# Mutational analysis of a minibinder against a Roseomonas DUF2190 family protein

Target, a DUF2190 family protein from Roseomonas: MQNFVQVGEQLRFTAPRDLASGEGVIVGAYFLVSTTAVKSGQQGIGRRVGVVRQPKATGALTEMQKVYWDDTNKVVTGTATGNRLIGASTKAQASADATVEVCLSGQPV

Starting binder: MSKKEAQAALVAAVPRFIKKYGLKEAEVKRHVGNFMMKTDDRIDESTTDEEVISAFEAYLRRQLQ

Modelled complex:
Amino acid sequence: MQNFVQVGEQLRFTAPRDLASGEGVIVGAYFLVSTTAVKSGQQGIGRRVGVVRQPKATGALTEMQKVYWDDTNKVVTGTATGNRLIGASTKAQASADATVEVCLSGQPV
Amino acid sequence: MSKKEAQAALVAAVPRFIKKYGLKEAEVKRHVGNFMMKTDDRIDESTTDEEVISAFEAYLRRQLQ
């Protein structure tokens, strides 16, 4: 198939800010997890789908609960208002837990 | 010390860092989460609460620069 480009599980993107490896970022319509450290304005590779670990806001989560990216504080939250749906928590998480495992929906946010 | 014990120690210290650095809870929680993801393989049986908290504070100061 001559019009196939790539699988699309990972995407090339222009970093909107300095990013550490594994850091989540909104790029246009997608939430991506950068696979490498990358400077603002440079091209990175971001994971669009898969199960990723991310920093978590305070608040308990149930197994397979919808979770949202708080782009102001750069954390995953169970609070929908003002935040972008990025997938679901794969495990129940206690309110004070510092991280969350997220199965990314891979859809525009 | 285990990874879970390290998280508990850092989470318990969050109010102290909010007050000391004038940060929002969500901001400190973000840095705890990112620190835990980066240092997961450096915590061993001999690591103490004080060592983890000290290492996190050094990390936090670098983020605030």
């Amino acid at each position: 198939m001559q019009n196939f480009v790539q699988v699309g599980e990972q995407l090339r993107f222009t970093a909107p800010r300095d990013l550490a490896s594994g850091e989540g970022v909104i790029v246009g319509a997608y939430f991506l997890v950068s696979t490498t450290a990358v400077k603002s304005g440079q091209q990175g590779i971001g994971r669009r789908v898969g199960v990723v670990r991310q920093p978590k806001a305070t608040g308990a989560l149930t197994e397979m609960q919808k979770v949202y990216w708080d782009d102001t504080n750069k954390v995953v939250t169970g609070t929908a208002t003002g935040n972008r749906l990025i997938g679901a928590s794969t495990k129940a998480q206690a309110s004070a837990d510092a991280t969350v495992e997220v199965c990314l929906s891979g859809q525009p946010v | 010390m285990s990874k879970k014990e390290a998280q508990a120690a850092l989470v318990a210290a969050v109010p102290r860092f909010i007050k000391k650095y004038g940060l929002k809870e969500a901001e400190v929680k973000r840095h705890v989460g990112n620190f835990m993801m980066k240092t997961d393989d450096r915590i061993d049986e001999s690591t103490t609460d004080e060592e983890v908290i000290s290492a996190f504070e050094a990390y936090l100061r670098r983020q605030l620069q």

All structures and binding effects described here are computed, not measured.

## 1. Position 25

Mutating binder glutamate 25 to methionine probably drops affinity far below that of the working design, initially the starting sequence. Glu25, in the second helix, hydrogen bonds to Thr58 in a target loop, whereas the variant cannot be placed reliably. Losing the carboxylate may contribute, but hardly explains so large a drop.

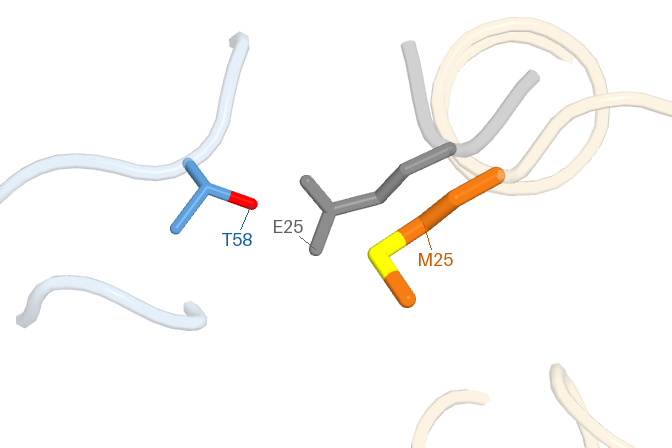
Glutamate 25 to methionine beside target Thr58, with the old side chain gray, the new one orange and target residues blue. Each close-up shows one of several predicted models, with close polar atoms joined by dashes; the text goes by what most predictions agree on, which may be fewer bonds.

## 2. Position 26

The predicted effect of alanine 26 to isoleucine on binding is an improvement. Ala26 touches only target Asn73, while Ile26 also reaches Ala57 and Val75. The added nonpolar contact seems to outweigh the loss of a hydrogen bond from binder Lys24 to target Asn73. Ile26 joins the working design.

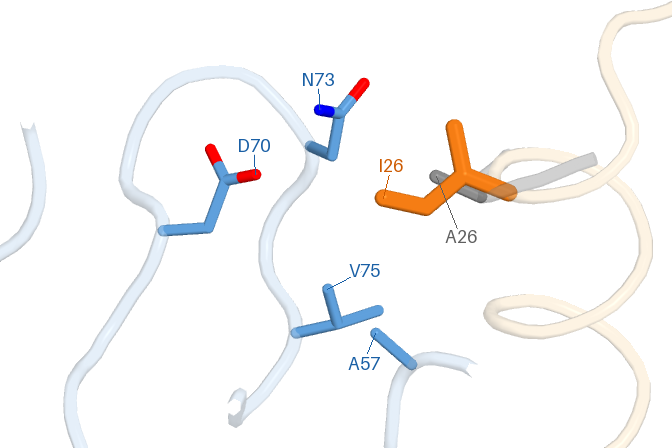
Alanine 26 to isoleucine, with target Ala57, Asp70, Asn73 and Val75.

## 3. Position 33

With glycine 33 to tyrosine, the binder is predicted to hold the target far more loosely than the working design does. Gly33, midway along the second helix, grazes target Pro55, Ala98 and Thr99. The variant yields no dependable complex, suggesting that there is no room here for a ring.

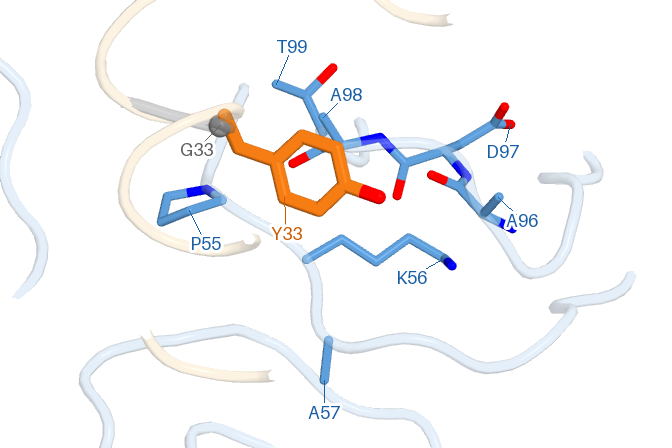
Glycine 33 to tyrosine, overlaid on the earlier pose near target Pro55, Ala98 and Thr99.

## 4. Position 33

The glycine 33 to tryptophan variant's affinity probably sinks far below the working design's. Its placement is again uncertain. Glycine's light contact with the target may reflect a close approach of the helix, which a bulky side chain would prevent.

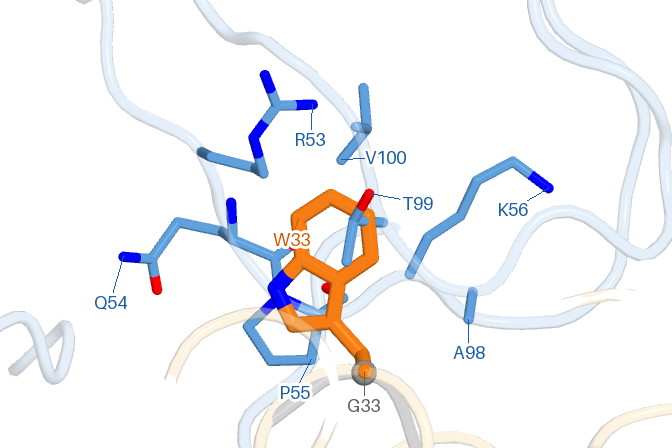
Glycine 33 to tryptophan, overlaid on the earlier pose near target Pro55, Ala98 and Thr99.

## 5. Position 40

The computed effect of aspartate 40 to glutamate is stronger binding. Asp40, late in the second helix, has no lasting target contact, but Glu40 forms a salt bridge with Arg53 on a target strand, plausibly thanks to its extra methylene. Binder Met37 also trades contact with target Pro55 for Thr99. Glu40 is retained.

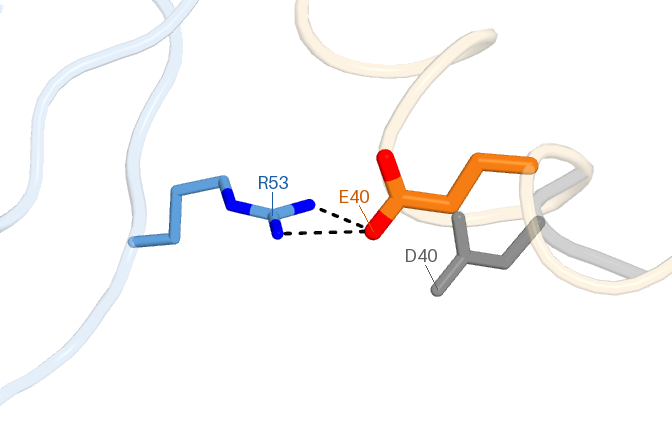
Aspartate 40 to glutamate, with target Arg53.

## 6. Positions 11, 29 and 33

Combining valine 11 to leucine, lysine 29 to glutamine and glycine 33 to arginine is predicted to loosen binding greatly. In the working design, Val11 brushes target Ala96, and Lys29 hydrogen bonds to target Thr58 and the Asp97 backbone. The variant has no reliable placement. Crowding at position 33 is a likely cause, although it is not isolated here.

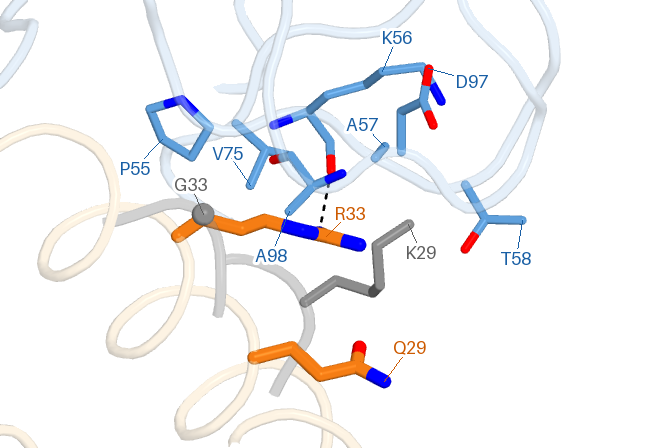
Glycine 33 to arginine and lysine 29 to glutamine, with target Pro55, Thr58, Asp97 and Ala98.

## 7. Position 29

Alone, lysine 29 to glutamine probably raises affinity above the working design's. Gln29 gives up lysine's bond to target Thr58, but hydrogen bonds to the target backbone at Lys56, Ala96 and Asp97 and lies against Ala57. An amide both donates and accepts hydrogen bonds, which may suit the gap between these loops. Binder Met37 regains target Pro55, and Gln29 is carried forward.

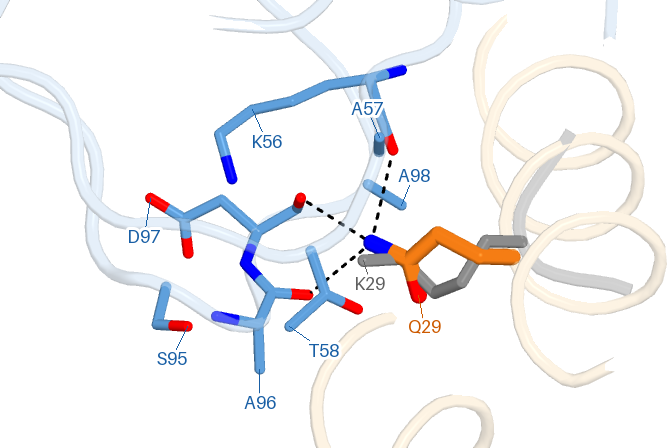
Lysine 29 to glutamine, with target Lys56, Ala57, Thr58, Ala96 and Asp97.

## 8. Position 25

The expected effect of glutamate 25 to aspartate is a reduction in binding. Asp25 keeps the charge but apparently cannot reach target Thr58. Binder Gln29 turns to Thr58 instead, abandoning the target backbone at Lys56, Ala96 and Asp97.

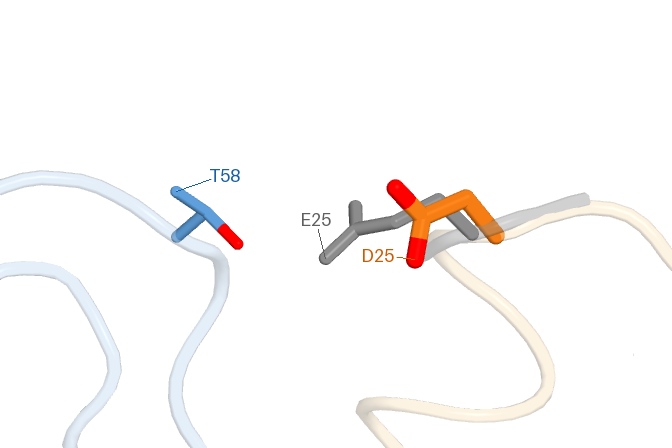
Glutamate 25 to aspartate, with target Thr58.

## 9. Position 34

With asparagine 34 to tyrosine, the binder is predicted to bind more loosely than the working design. Tyr34 keeps the contact with target Pro55 and adds Glu23. However, binder Glu25 loses target Thr58, and binder Gln29 moves there from Lys56 and Ala57. These shifts may cost more than the ring gains in this background.

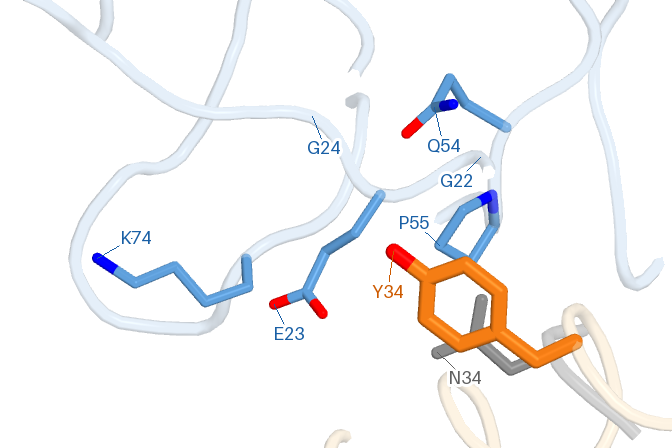
Asparagine 34 to tyrosine, with target Glu23 and Pro55.

## 10. Position 7

The glutamine 7 to glutamate variant's affinity probably falls below the working design's. Gln7, in the first helix, lies against target Asp97 and Ala98, hydrogen bonding to the former and to the latter's backbone. Glu7 preserves the Ala98 contacts but replaces the Asp97 bond with what is probably a repulsion between carboxylates.

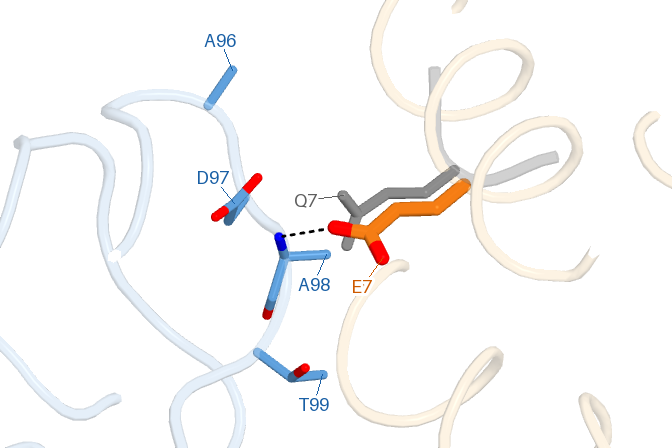
Glutamine 7 to glutamate, with target Asp97 and Ala98.

## 11. Positions 25, 32 and 51

The joint effect of glutamate 25 to aspartate, valine 32 to isoleucine and glutamate 51 to serine is a predicted reduction in binding. Asp25 again misses target Thr58, and binder Gln29 shifts as in design 8, which could suffice to explain the result. Ile32 meets target Ala98 more lightly than valine does, while position 51, in the third helix, stays clear of the target.

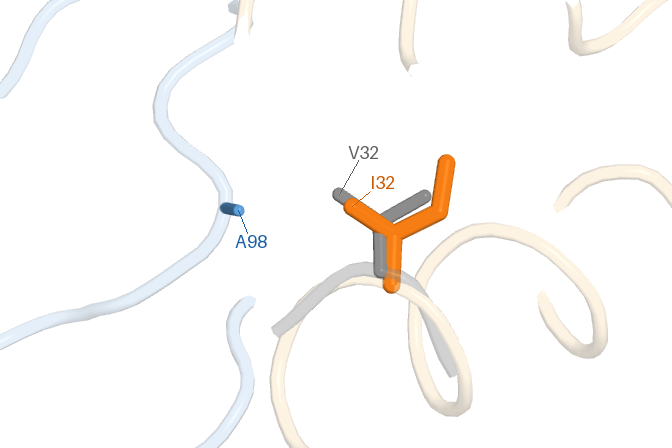
Valine 32 to isoleucine, with target Ala98.

## 12. Positions 7, 25 and 40

With glutamine 7 to glycine, glutamate 25 to histidine and glutamate 40 to tyrosine, modelled binding is far looser than in the working design. Gly7 loses hold of target Asp97 and Ala98. His25 and Tyr40 still touch target Thr58 and Arg53, respectively, but without the hydrogen bond and salt bridge. The individual costs cannot be separated.

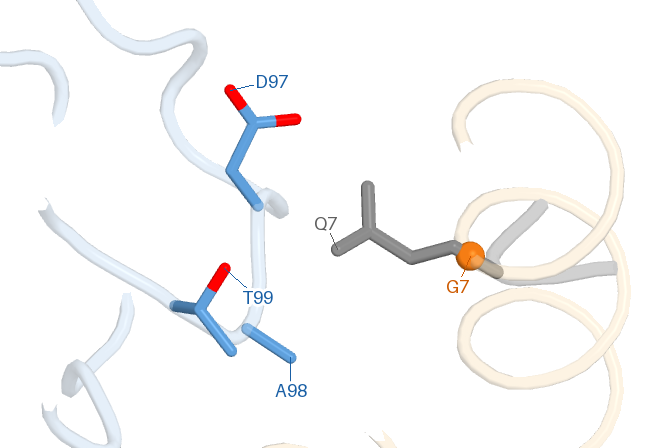
Glutamine 7 to glycine, with target Asp97, Ala98 and Thr99.

## 13. Positions 11, 30 and 32

Mutating valine 11 to histidine, arginine 30 to valine and valine 32 to leucine probably lowers affinity far below the working design's. No trustworthy complex emerges. Arg30 normally lies across target Pro55, Lys74 and Val75 and bonds to the Asn73 backbone, a span too long for valine. The larger residues facing target Ala96 and Ala98 may also contribute.

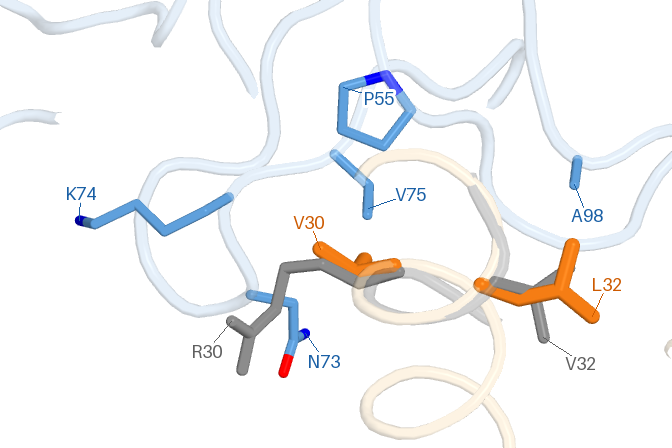
Arginine 30 to valine and valine 32 to leucine, overlaid on the earlier pose near target Pro55, Lys74, Val75 and Ala98.

## 14. Position 40

The predicted effect of glutamate 40 to asparagine is weaker binding. Short, neutral Asn40 forms no salt bridge with target Arg53, and binder Met37 loses target Thr99. Together with design 5, this suggests that the position needs both charge and reach.

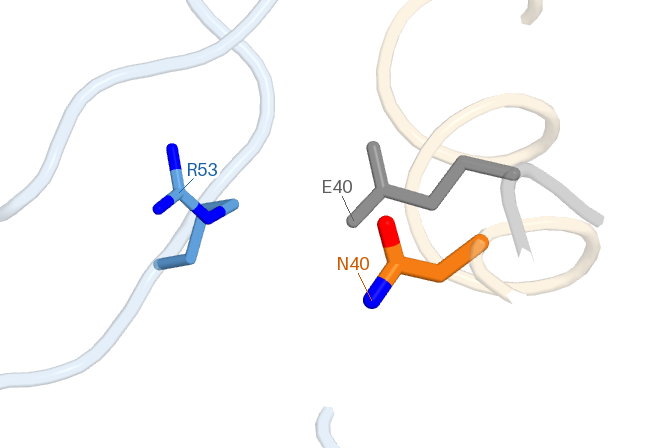
Glutamate 40 to asparagine, with target Arg53.

## 15. Positions 29, 32 and 37

With glutamine 29 to arginine, valine 32 to isoleucine and methionine 37 to phenylalanine, the binder is expected to bind much more loosely. Arg29 bonds to target Thr58 and the Ala96 backbone but forfeits the backbone bonds at Lys56 and Asp97, and binder Gln7 also loses its Asp97 bond. Ile32 and Phe37 keep their predecessors' partners, so suspicion falls on Arg29, without proof.

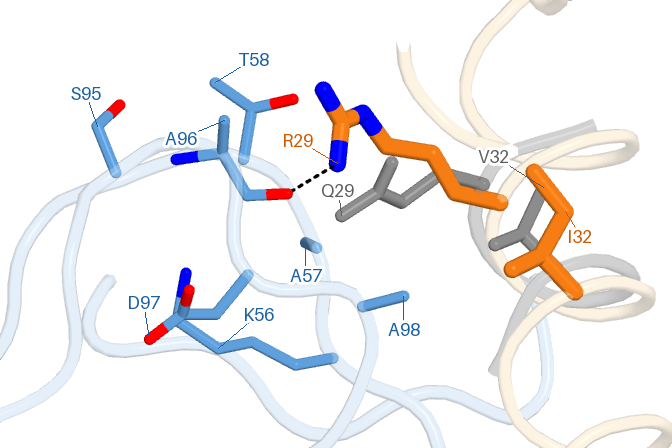
Glutamine 29 to arginine and valine 32 to isoleucine, with target Lys56, Thr58, Ala96, Asp97 and Ala98.

## 16. Position 29

The glutamine 29 to asparagine variant's affinity probably sinks below the working design's. Asn29 bonds only to target Thr58, its amide apparently too close to the helix to bridge the loops. Binder Glu25, Val32 and Met37 also lose contact with target Thr58, Ala98 and Pro55, respectively.

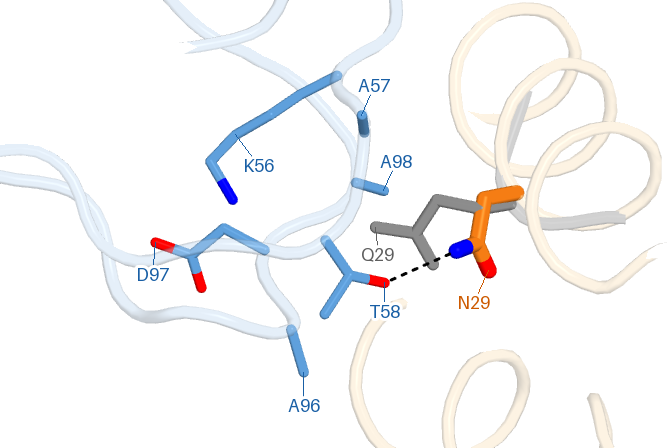
Glutamine 29 to asparagine, with target Lys56, Thr58, Ala96 and Asp97.

## 17. Positions 7, 25 and 26

The computed effect of glutamine 7 to aspartate, glutamate 25 to leucine and isoleucine 26 to leucine is a reduction in binding. Asp7 brings a like charge to target Asp97, Leu25 loses target Thr58, and Leu26 loses target Val75. Binder Gln29 again exchanges its usual bonds for one to Thr58. New contacts, including a salt bridge from binder Lys4 to target Asp97, do not appear to compensate.

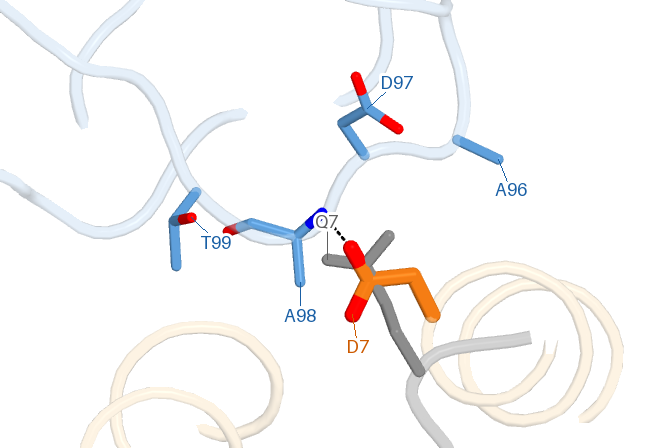
Glutamine 7 to aspartate, with target Asp97 and Ala98.

## 18. Positions 14, 30 and 34

With valine 14 to arginine, arginine 30 to lysine and asparagine 34 to tyrosine, the binder is predicted to bind more tightly than the working design. Arg14 reaches from the first helix to hydrogen bond with target Thr58, where valine had no partner. Lys30 still covers target Pro55, Lys74 and Val75 but drops the Asn73 backbone bond, and Tyr34 rests on Pro55. Binder Val11 settles against target Ala96, while binder Met37 leaves Pro55.

Because Tyr34 alone was unfavorable, the gain presumably involves Arg14, Lys30 or the combination. All three mutations are retained.

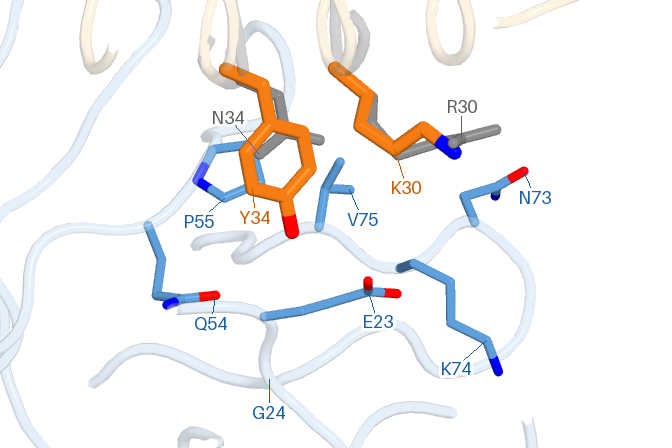
Arginine 30 to lysine and asparagine 34 to tyrosine, with target Pro55, Asn73, Lys74 and Val75.

## 19. Position 37

The methionine 37 to threonine variant's affinity probably falls below the working design's. Met37 stretches across target Arg53, Gln54 and Thr99, whereas Thr37 only skims Arg53 and Thr99, likely leaving this strand surface poorly covered. Binder Tyr34 gains target Glu23, but binder Ile26 loses target Ala57.

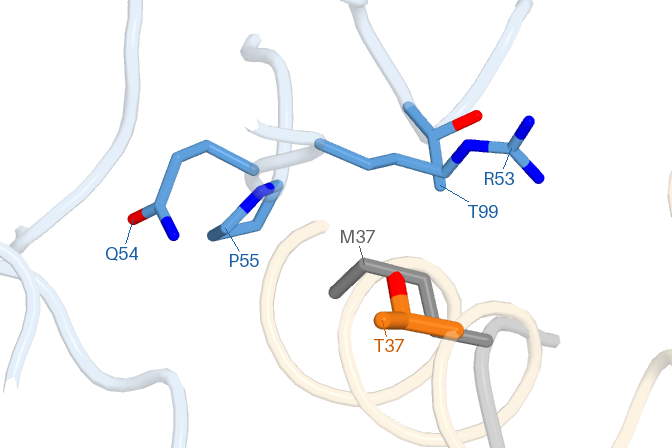
Methionine 37 to threonine, with target Arg53, Gln54, Pro55 and Thr99.

## The final design and the target's preferences

Design 18 is the best overall, with a confidently modelled interface and predicted binding far stronger than at the start. It carries Arg14, Ile26, Gln29, Lys30, Tyr34 and Glu40.

Final binder: MSKKEAQAALVAARPRFIKKYGLKEIEVQKHVGYFMMKTEDRIDESTTDEEVISAFEAYLRRQLQ

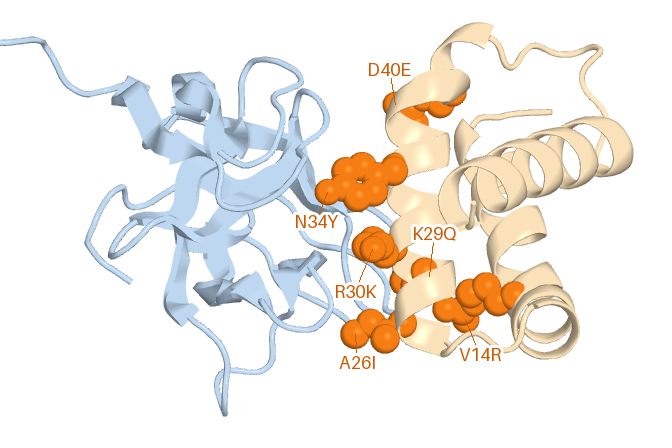
The final complex, with the target pale blue, the binder pale orange and side chains that differ from the start as orange spheres.

The predictions favor an interface carried mainly by the binder's second helix, with polar side chains long enough to reach their partners. Gln29 bridges the target's loop backbones at Lys56, Ala96 and Asp97, Glu25 bonds to target Thr58, and Glu40 pairs with target Arg53. From the first helix, neutral Gln7 suits target Asp97 and Ala98.

They also favor nonpolar contact from Ile26 at target Ala57 and Val75, and from Met37 across target Arg53, Gln54 and Thr99. The valines at binder positions 11 and 32, the long basic residues at 14 and 30, and Tyr34 complete the interface, although their benefits are not individually established.

The predictions disfavor bulk in place of binder Gly33, an acid at position 7 beside target Asp97, shorter side chains at positions 25, 29, 37 and 40, and a nonpolar replacement for Glu25.